# Study guide: an antibody Fv against the JetD C-terminal domain

The surface this antibody covers is mostly helical, with a few loop residues at its edge. Leucines and a proline give it a greasy stretch; glutamine, glutamate and arginine side chains give it polar and charged spots. The target is the Wadjet protein JetD C-terminal domain-containing protein from Microcoleus anatoxicus. The structures are models and the outcomes are judgements on predicted interfaces, with no experiment behind either.

Target sequence: MQQTPLYYWGDLDAQGFEILSQFRGYFPQTRSLFMDRTTFDRFFENDEGSVSHVAVALHLTPEEQAGYDLVKEHNWRLEQEKIPQRYVLERLPALLREE

Starting Fv, heavy then light chain: VH: EVQLVESGGGLVQPGGSLRLSCAASGFTLSTLQIHWVRQAPGKGLEWVASILPVIGRISYADSVKGRFTISADTSKNTAYLQMNSLRAEDTAVYYCARNSLNDDGRYIFGFVYWGQGTLVTVSS VL: DIQMTQSPSSLSASVGDRVTITCRASQSSDIEVAWYQQKPGKAPKLLIYSDSTLQSGVPSRFSGSRSGTDFTLTISSLQPEDFATYYCQQEDILPLTFGQGTKVEIK

Backbone model:
């Protein structure tokens, strides 16, 4: 039985990673898209997020956990709408093949 | 052969609703964006909305936010534009359009395929 | 938002003329531009994408270029089938925006 690929892309802020973790708890095959450090660093414009008090262990990869810790510690947000369409479309074919 | 066919246009009173369909053939709705573009009689082109079905990325022009909803049903290979709270200024021919890949498999950011358009007239 | 200001609004030209249409972006963002041709009663047709890349099946008399925030469509020798309205469109930053159009008419 094949698992259907599932993708998640939220805002790069504490809540976005927390939602990813909750989704992955139900669907372990979930892959995040455009929630990586390179994307964050390129497009982050010092926007403020919403404070999170979540203290439980999350279902995140090491790279996702590092991103979560960064945005949670500094209360930062990169809204997904601020990521340019060209950046997304140019990278999407490669991301889907890595599965 | 890639084709897009719009339907669902017609005459509607202000405040009414219409649902436009964009039936696709010759390709599968998933990895390339689908767009709605409108053109008021005698006027230029105005982008309305886009959807990237594979990741569910949706965007709207400010003039239609909160009133229009774009969606796609990949099982029917069809995109939709639900238009609510219609106004006289929404009167236009509505086109659906799509990006494509070039021969090298790289994304063409222009809108390569267009339907014939469907006319929406909002008038009392 | 990025506004695309297209000029001229219309022009009259003869078969064989060189025609130049300009589109200016309101900001010096890192964008690229597509160009479309539209004939009356028809959907637009993509001519150029990524500033200067000719779409498959489009005659080589069409070309595109850029200088800073100015983008240009050139028809090197106007043909009878080229009388139409032309639009630029920035491809990259939401909301996507078109120029207001340039009508090319026979003189």
């Amino acid at each position: 039985m094949q698992q259907t690929p599932l993708y998640y892309w939220g805002d790069l802020d504490a809540q976005g990673f927390e939602i990813l973790s909750q989704f992955r708890g139900y669907f372990p095959q979930t892959r995040s898209l455009f929630m990586d450090r390179t994307t964050f660093d390129r497009f982050f414009e010092n926007d403020e997020g919403s404070v999170s008090h979540v203290a439980v262990a999350l279902h995140l990869t090491p790279e996702e956990q590092a991103g979560y810790d960064l945005v949670k510690e500094h209360n930062w947000r990169l809204e997904q709408e601020k990521i340019p369409q060209r950046y997304v479309l140019e990278r999407l074919p490669a991301l889907l093949r890595e599965e | 052969e890639v084709q897009l066919v719009e339907s669902g246009g017609g005459l509607v009173q202000p405040g009414g609703s219409l649902r436009l369909s964009c039936a696709a053939s010759g390709f599968t709705l998933s990895t390339l964006q689908i767009h709605w573009v409108r053109q008021a009689p005698g006027k230029g082109l105005e982008w309305v909305a886009s959807i990237l079905p594979v990741i569910g990325r949706i965007s709207y022009a400010d003039s239609v936010k909160g009133r229009f909803t774009i969606s796609a049903d990949t099982s029917k290979n069809t995109a939709y534009l639900q238009m609510n709270s219609l106004r006289a200024e929404d009167t236009a021919v509505y086109y659906c359009a799509r990006n494509s890949l070039n021969d090298d498999g790289r994304y063409i950011f222009g809108f390569v395929y267009w339907g014939q358009g469907t006319l929406v007239t909002v008038s009392s | 938002d990025i506004q695309m200001t297209q000029s001229p609004s219309s022009l009259s030209a003869s078969v064989g003329d060189r025609v130049t249409i300009t589109c200016r972006a309101s900001q010096s963002s890192d964008i690229e531009v597509a160009w479309y041709q539209q004939k009356p009663g028809k959907a637009p047709k993509l001519l150029i994408y990524s500033d200067s890349t000719l779409q498959s099946g489009v005659p080589s008399r069409f070309s595109g270029s850029r200088s800073g925030t100015d983008f240009t469509l050139t028809i090197s020798s106007l043909q009878p089938e080229d009388f139409a309205t032309y639009y630029c469109q920035q491809e990259d930053i939401l909301p996507l925006t078109f120029g207001q159009g340039t009508k090319v008419e026979i003189k």

Numbering runs sequentially along each chain, not by an antibody scheme. Binder residues are marked heavy or light. In the starting model, heavy I55 and R57 meet the target's W9, heavy Y107 and F109 meet its L89, and light E32, E91 and D92 form salt bridges with its R86. Each design changes the parent, the best version so far.

## The helix end: target L92, P93 and L96

Q: The first design carries the mutation light L94I, in CDR-L3. In the parent, L94 has no steady contact with the target. Does a same-sized, differently branched side chain matter?

A: It is predicted to be beneficial, so I94 joins the parent. The new residue makes no steady contact either. Elsewhere, heavy Y107 gains the target's P93, light I93 gains P84 and light L96 gains Q85. The contacts don't show how the mutation brings this about.

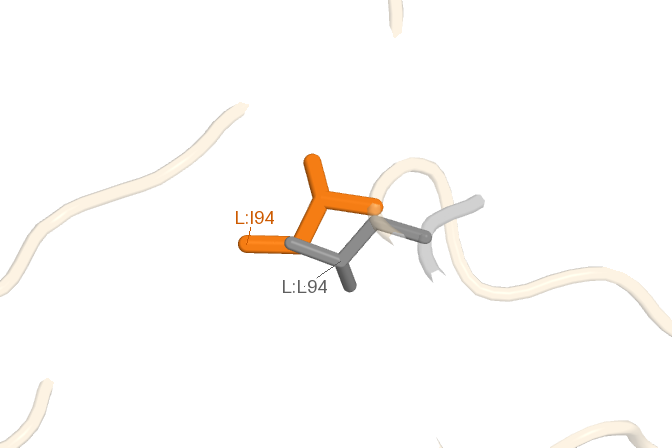
Close-up of light L94I, with the old side chain gray and the new one orange; no target residue is close enough to be drawn. Here and below, any dashes link polar atoms that lie close in one sampled model; a bond that most other predictions lack is treated as absent in the text.

Q: Next comes heavy V54A, in CDR-H2. V54 rests against the target's L96. What follows from trimming it?

A: The mutation is computed to be unfavorable, and the parent keeps V54. A54 only grazes L96, heavy I55 loses L33, and heavy R57 loses its hydrogen bonds to the backbone of Q80 and I83. Alanine is probably too small to fill the space valine occupies.

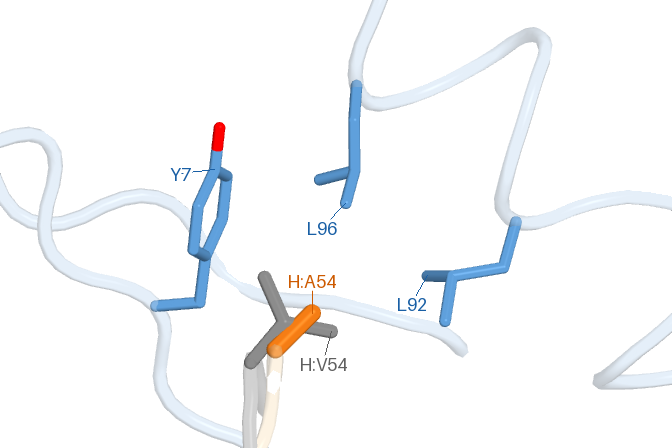
Close-up of heavy V54A, old side chain gray, new one orange, with target residues Y7, L92 and L96 in blue.

Q: Heavy Y107, in CDR-H3, lies against the target's L89, L92 and P93. The mutation is Y107F, which removes only a hydroxyl. Is that tolerated?

A: No: it is predicted to impair binding, and Y107 stays. F107 keeps L89 but not L92 or P93, and contacts by heavy I55, light D92 and light I93 are lost as well. Phenylalanine is just as aromatic, so the missing polar hydroxyl is the likely culprit, though its exact role is unclear.

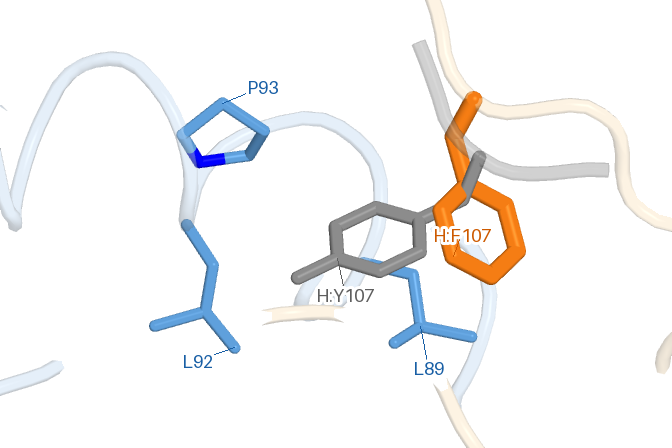
Close-up of heavy Y107F, old side chain gray, new one orange, with target residues L89, L92 and P93 in blue.

## The polar patch: target R42, Q85 and R86

Q: Light D30, in CDR-L1, has only a slight contact with the target's R42. The mutation D30Y swaps a small acid for a large aromatic. Better or worse?

A: Worse: the mutation is predicted to be deleterious, and D30 remains. Y30 finds no steady contact. Heavy L52 gains L89, but heavy I55 loses L33, heavy R57 loses its bond to the Q80 backbone and heavy Y107 loses P93. Giving up a negative charge near arginines may contribute.

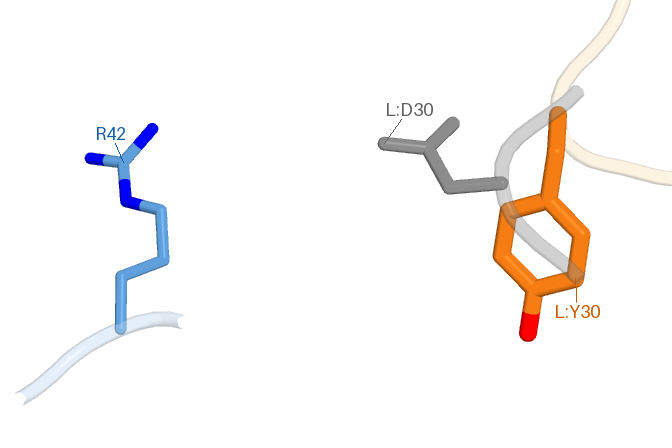
Close-up of light D30Y, old side chain gray, new one orange, with target residue R42 in blue.

Q: Heavy Q33, in CDR-H1, hydrogen-bonds to the target's Q85 and touches L89. What does the mutation Q33L do?

A: It is computed to be strongly unfavorable, so the parent is unchanged. The model no longer places the antibody reliably, which leaves no new contacts to interpret. One plausible reason is that leucine cannot hydrogen-bond to Q85 through its side chain.

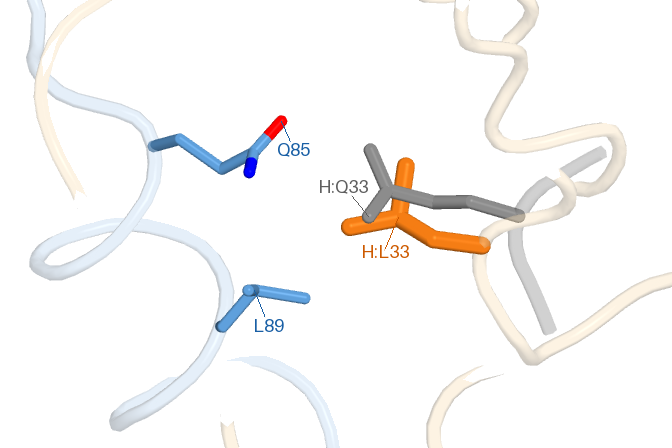
Close-up of heavy Q33L, old side chain gray, new one orange, with target residues Q85 and L89 in blue.

Q: Light S50, in CDR-L2, just reaches the target's R86. The mutation S50G deletes its side chain. Is anything lost?

A: Very little. The mutation is predicted to be neutral, and the parent stays as it is. G50 has no steady contact, and serine's was so slight that there was probably little to lose.

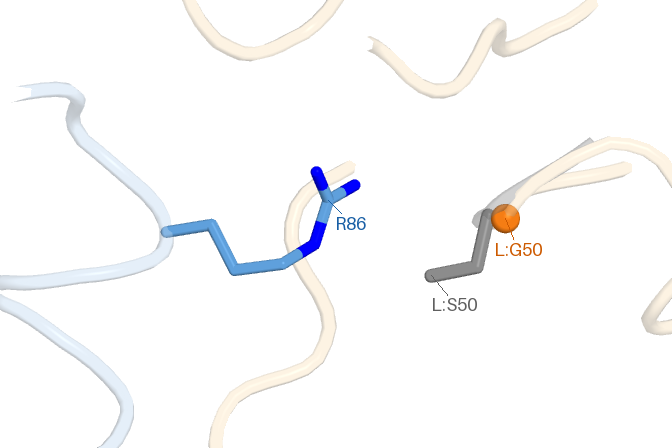
Close-up of light S50G, old side chain gray, new one orange, with target residue R86 in blue.

## The greasy contacts: target L89, W9 and L33

Q: Heavy F109, in CDR-H3, covers the target's R86, L89 and E90. How does the design with F109G fare?

A: Its mutation is predicted to impair binding, and F109 is kept. G109 touches nothing steadily. Heavy L52, heavy R57 and light I94 pick up contacts, while heavy Y107, light E91 and light L96 each lose one. Glycine has no side chain to cover this surface, which likely outweighs the gains.

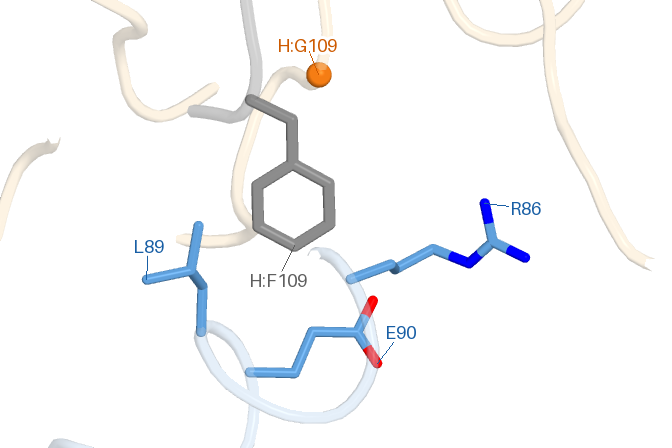
Close-up of heavy F109G, old side chain gray, new one orange, with target residues R86, L89 and E90 in blue.

Q: Heavy Y107 is tested again, this time as Y107P. The tyrosine still spans the target's L89, L92 and P93. Can a compact, rigid residue stand in?

A: The mutation is computed to be unfavorable, and Y107 stays. P107 holds on to L89 alone, as F107 does. Proline is smaller and not aromatic, so it probably covers too little.

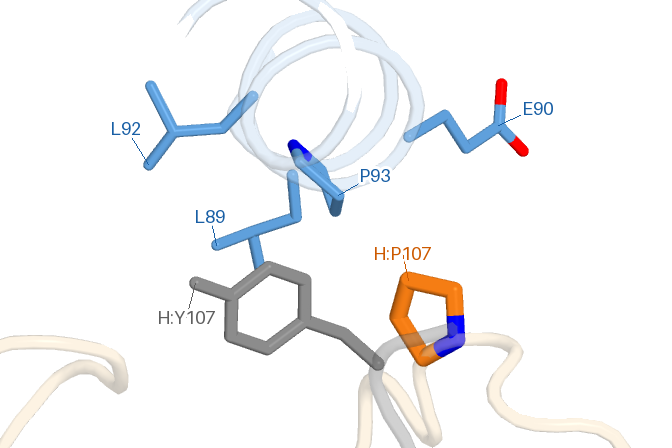
Close-up of heavy Y107P, old side chain gray, new one orange, with target residues L89, E90, L92 and P93 in blue.

Q: Heavy I55, in CDR-H2, sits among the target's Y7, W9 and L33. The mutation is I55H. Does a polar ring suit this spot?

A: Apparently not at all: it is predicted to be strongly deleterious, and I55 stays. The antibody's position becomes too uncertain to read contacts from. Histidine is more polar than isoleucine, a likely mismatch for such nonpolar surroundings.

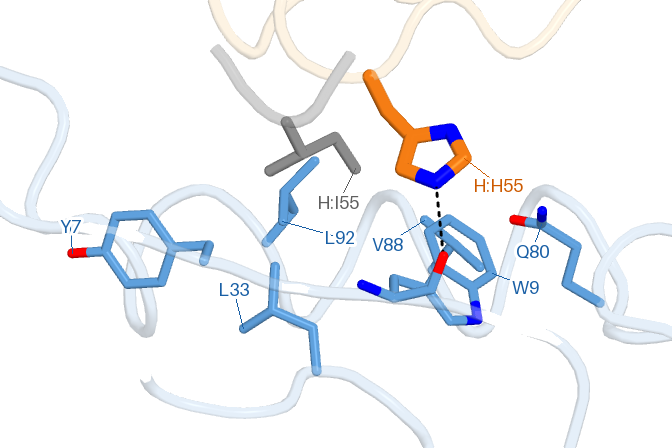
Close-up of heavy I55H, old side chain gray, new one orange, with target residues Y7, W9, L33, Q80, V88 and L92 in blue.

## From target R86 across to Q80 and L89

Q: Light E32, in CDR-L1, lies against the target's R86 and forms a salt bridge with it. The mutation E32I gives up that charge pair. What is the cost?

A: There is none in the prediction: the mutation is computed to be favorable, and I32 enters the parent. It still rests on R86. Heavy R57 gains a hydrogen bond to Q85 and light D92 gains one to the Q85 backbone, while light E91 and L96 lose contacts with Q85. Perhaps nearby acids, such as light D92, already satisfy the arginine's charge.

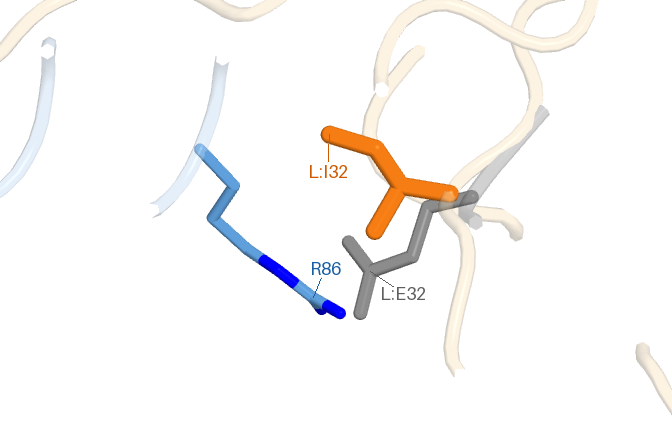
Close-up of light E32I, old side chain gray, new one orange, with target residue R86 in blue.

Q: Heavy I58, in CDR-H2, only brushes the target's Q80 and E81. What happens with the mutation I58T?

A: It is predicted to be deleterious, and I58 stays. T58 has no steady contact. Heavy R57 loses bonds to Q80 and to the I83 backbone, and heavy K65 loses its salt bridge with E81, despite new contacts by heavy L52 and I55. Threonine's smaller, more polar side chain may support this region less well.

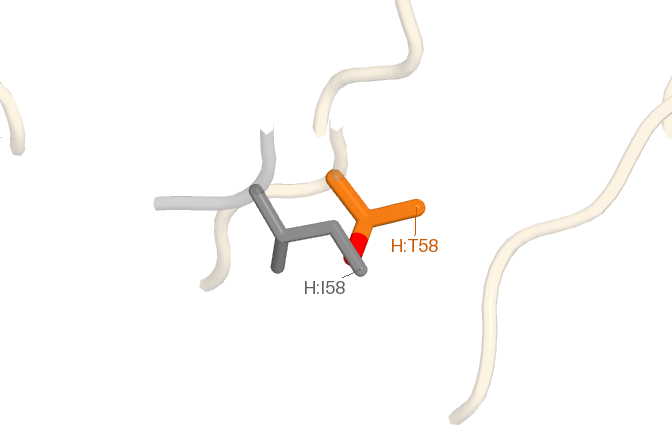
Close-up of heavy I58T, old side chain gray, new one orange; no target residue is close enough to be drawn.

Q: Heavy N99, in CDR-H3, makes a faint contact with the target's L89. The mutation N99R adds length and positive charge. Does the extra reach help?

A: The mutation is computed to be strongly unfavorable, so N99 is retained. R99 does lie against L89, but heavy Q33 loses L89, and heavy R57 and light D92 lose hydrogen bonds with Q85. A large charged group is probably a poor partner for leucine.

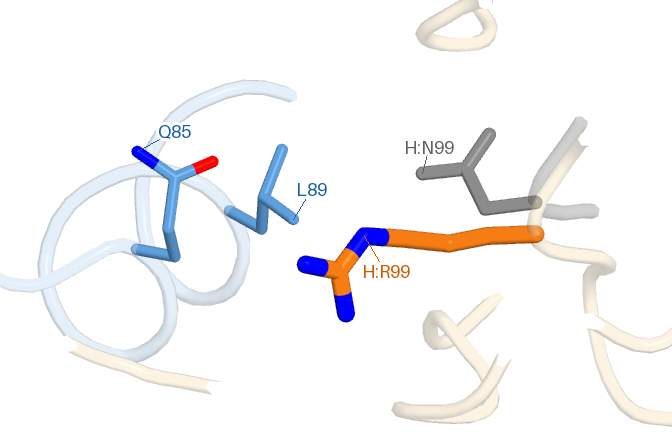
Close-up of heavy N99R, old side chain gray, new one orange, with target residues Q85 and L89 in blue.

## Around target Q85

Q: Heavy R57, in CDR-H2, touches the target's W9 and hydrogen-bonds to Q80, Q85 and the backbone of Q80 and I83. The mutation R57Y removes all those bonds. Can tyrosine compensate?

A: It seems so, since the mutation is predicted to be neutral; the parent still keeps R57. Y57 lies against W9, Q85 and V88, and light E91 gains hydrogen bonds to Q85. Aromatic contact may make up for the lost polar bonds.

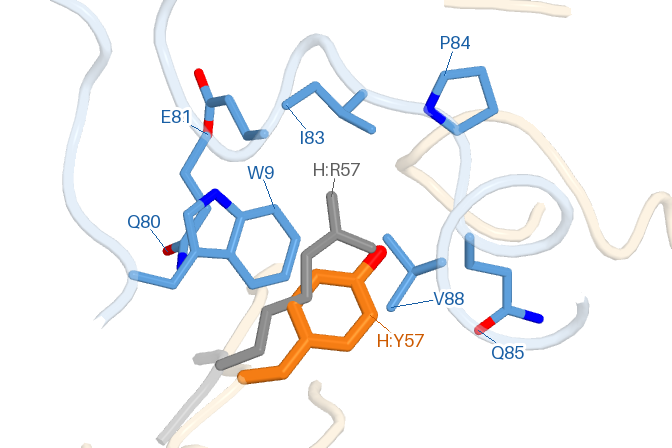
Close-up of heavy R57Y, old side chain gray, new one orange, with target residues W9, Q80, E81, I83, P84, Q85 and V88 in blue.

Q: Heavy Q33L returns, now in a parent with light I94 and I32. Q33 again bonds to the target's Q85 and touches L89. Does the new background rescue it?

A: Not fully. The mutation is still predicted to impair binding, though less drastically, and Q33 stays. L33 is now placed, and it touches L89 without bonding to Q85. Heavy Y107 loses P93 and light D92 loses its bond to the Q85 backbone. Leucine's lack of polarity remains the likely problem.

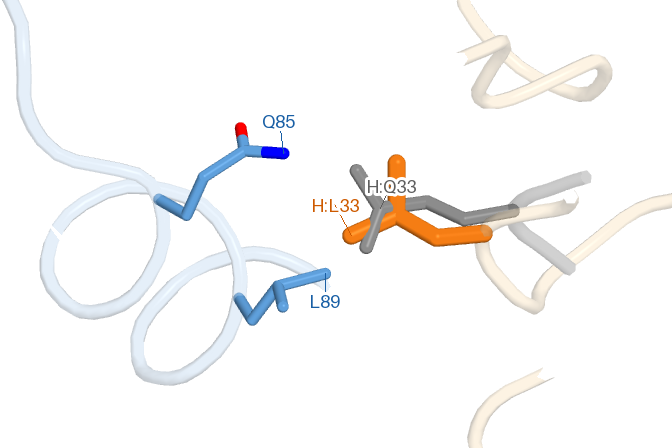
Close-up of heavy Q33L in the later parent, old side chain gray, new one orange, with target residues Q85 and L89 in blue.

Q: Light E91, in CDR-L3, now has only a marginal contact with the target's Q85. What does the mutation E91L change?

A: Little overall: it is computed to be neutral, and E91 stays. L91 is equally marginal, heavy I55 gains Y7 and heavy Q33 loses its bond to Q85. With so slight a contact, the glutamate probably contributes little here.

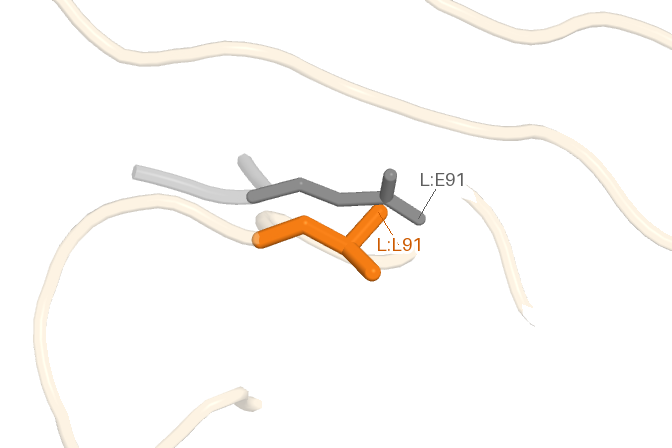
Close-up of light E91L, old side chain gray, new one orange; no target residue is close enough to be drawn.

## Target L89, R86 and E81

Q: Heavy F109 still covers the target's R86, L89 and E90. Glycine failed to replace it; what about the mutation F109V?

A: This one is predicted to be neutral, so the parent keeps F109. V109 touches only L89. A modest nonpolar side chain on that leucine may be enough.

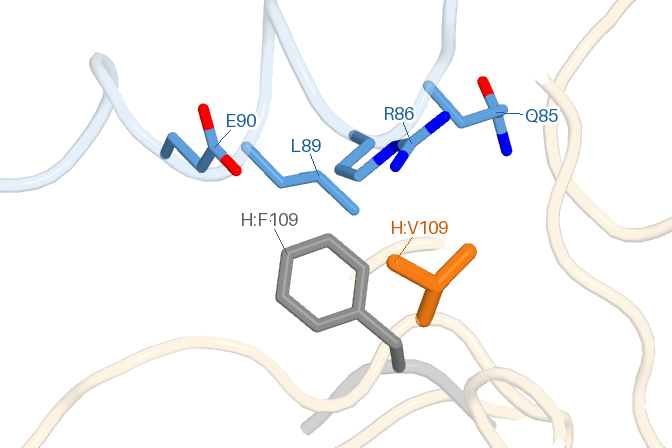
Close-up of heavy F109V, old side chain gray, new one orange, with target residues Q85, R86, L89 and E90 in blue.

Q: And F109Y, which starts from the same three contacts but adds a hydroxyl?

A: Again the mutation is computed to be neutral, and F109 stays. Y109 keeps R86 and L89 but not E90. The aromatic ring is retained, which probably explains the small effect.

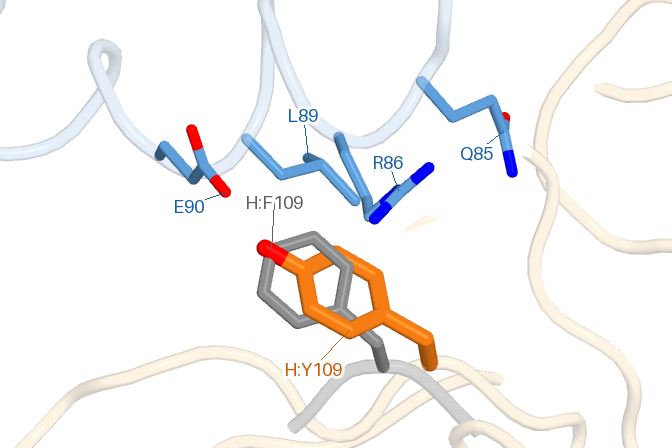
Close-up of heavy F109Y, old side chain gray, new one orange, with target residues Q85, R86, L89 and E90 in blue.

Q: Heavy S59, in CDR-H2, barely meets the target's E81. The mutation S59L puts a greasy side chain beside an acid. Good idea?

A: It is predicted to improve binding, and L59 joins the parent. L59 now rests against E81, and light I94 gains Q85, although heavy Q33 loses L89. Leucine's greater size likely lets it cover the nonpolar part of the glutamate side chain.

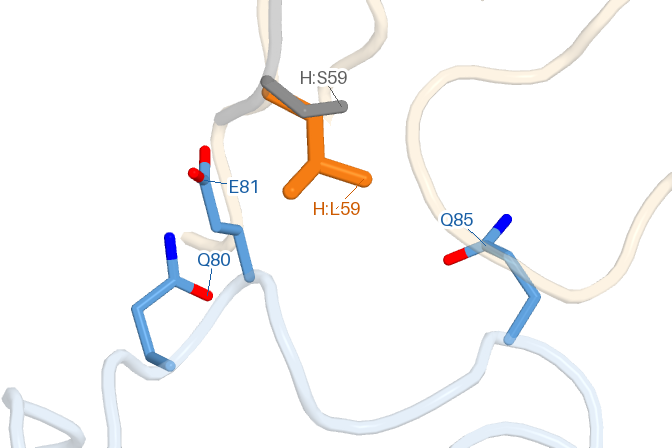
Close-up of heavy S59L, old side chain gray, new one orange, with target residues Q80, E81 and Q85 in blue.

## The complete interface

The best design combines light L94I, light E32I and heavy S59L, and is predicted to be far better than the start.

Final Fv, heavy then light chain: VH: EVQLVESGGGLVQPGGSLRLSCAASGFTLSTLQIHWVRQAPGKGLEWVASILPVIGRILYADSVKGRFTISADTSKNTAYLQMNSLRAEDTAVYYCARNSLNDDGRYIFGFVYWGQGTLVTVSS VL: DIQMTQSPSSLSASVGDRVTITCRASQSSDIIVAWYQQKPGKAPKLLIYSDSTLQSGVPSRFSGSRSGTDFTLTISSLQPEDFATYYCQQEDIIPLTFGQGTKVEIK

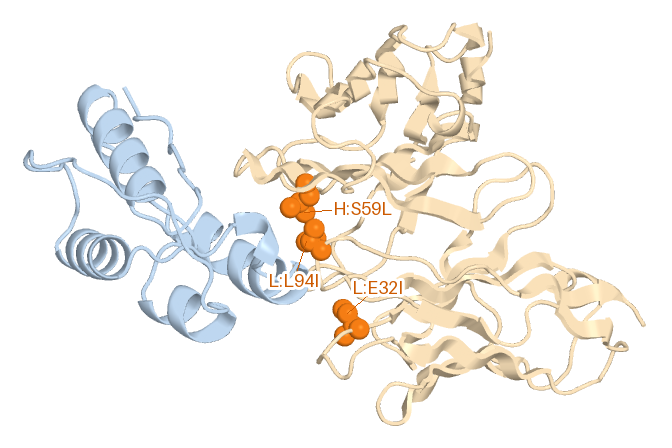
The whole final complex, target pale blue and binder pale orange, with the side chains that differ from the start as orange spheres.

## What this target wants from a binder

The predictions favor a nonpolar heavy-chain core. Position 55 wants isoleucine rather than histidine against W9, L33 and L92, and position 54 wants valine's bulk near L96. Position 107 wants tyrosine, since neither phenylalanine nor proline keeps L92 and P93. Position 109 needs some side chain over L89: phenylalanine, tyrosine and valine serve about equally, glycine does not.

Around this core, heavy Q33 is favored over leucine in both backgrounds. Its bond to Q85 can't be the whole story, because E91L loses that bond at no predicted cost. Heavy 57 accepts arginine or tyrosine, heavy 58 prefers isoleucine to threonine, and heavy 59 gains from leucine beside E81.

On the light chain, R86 is met by acids at D30 and D92, while isoleucine suits position 32. D92 itself is never varied, so its importance is only inferred. Isoleucine at 94 helps for reasons the contacts leave open, and positions 50 and 91 are forgiving.

What to avoid is a polar ring at heavy 55, a long positive charge at heavy 99, and the loss of the acid at light 30.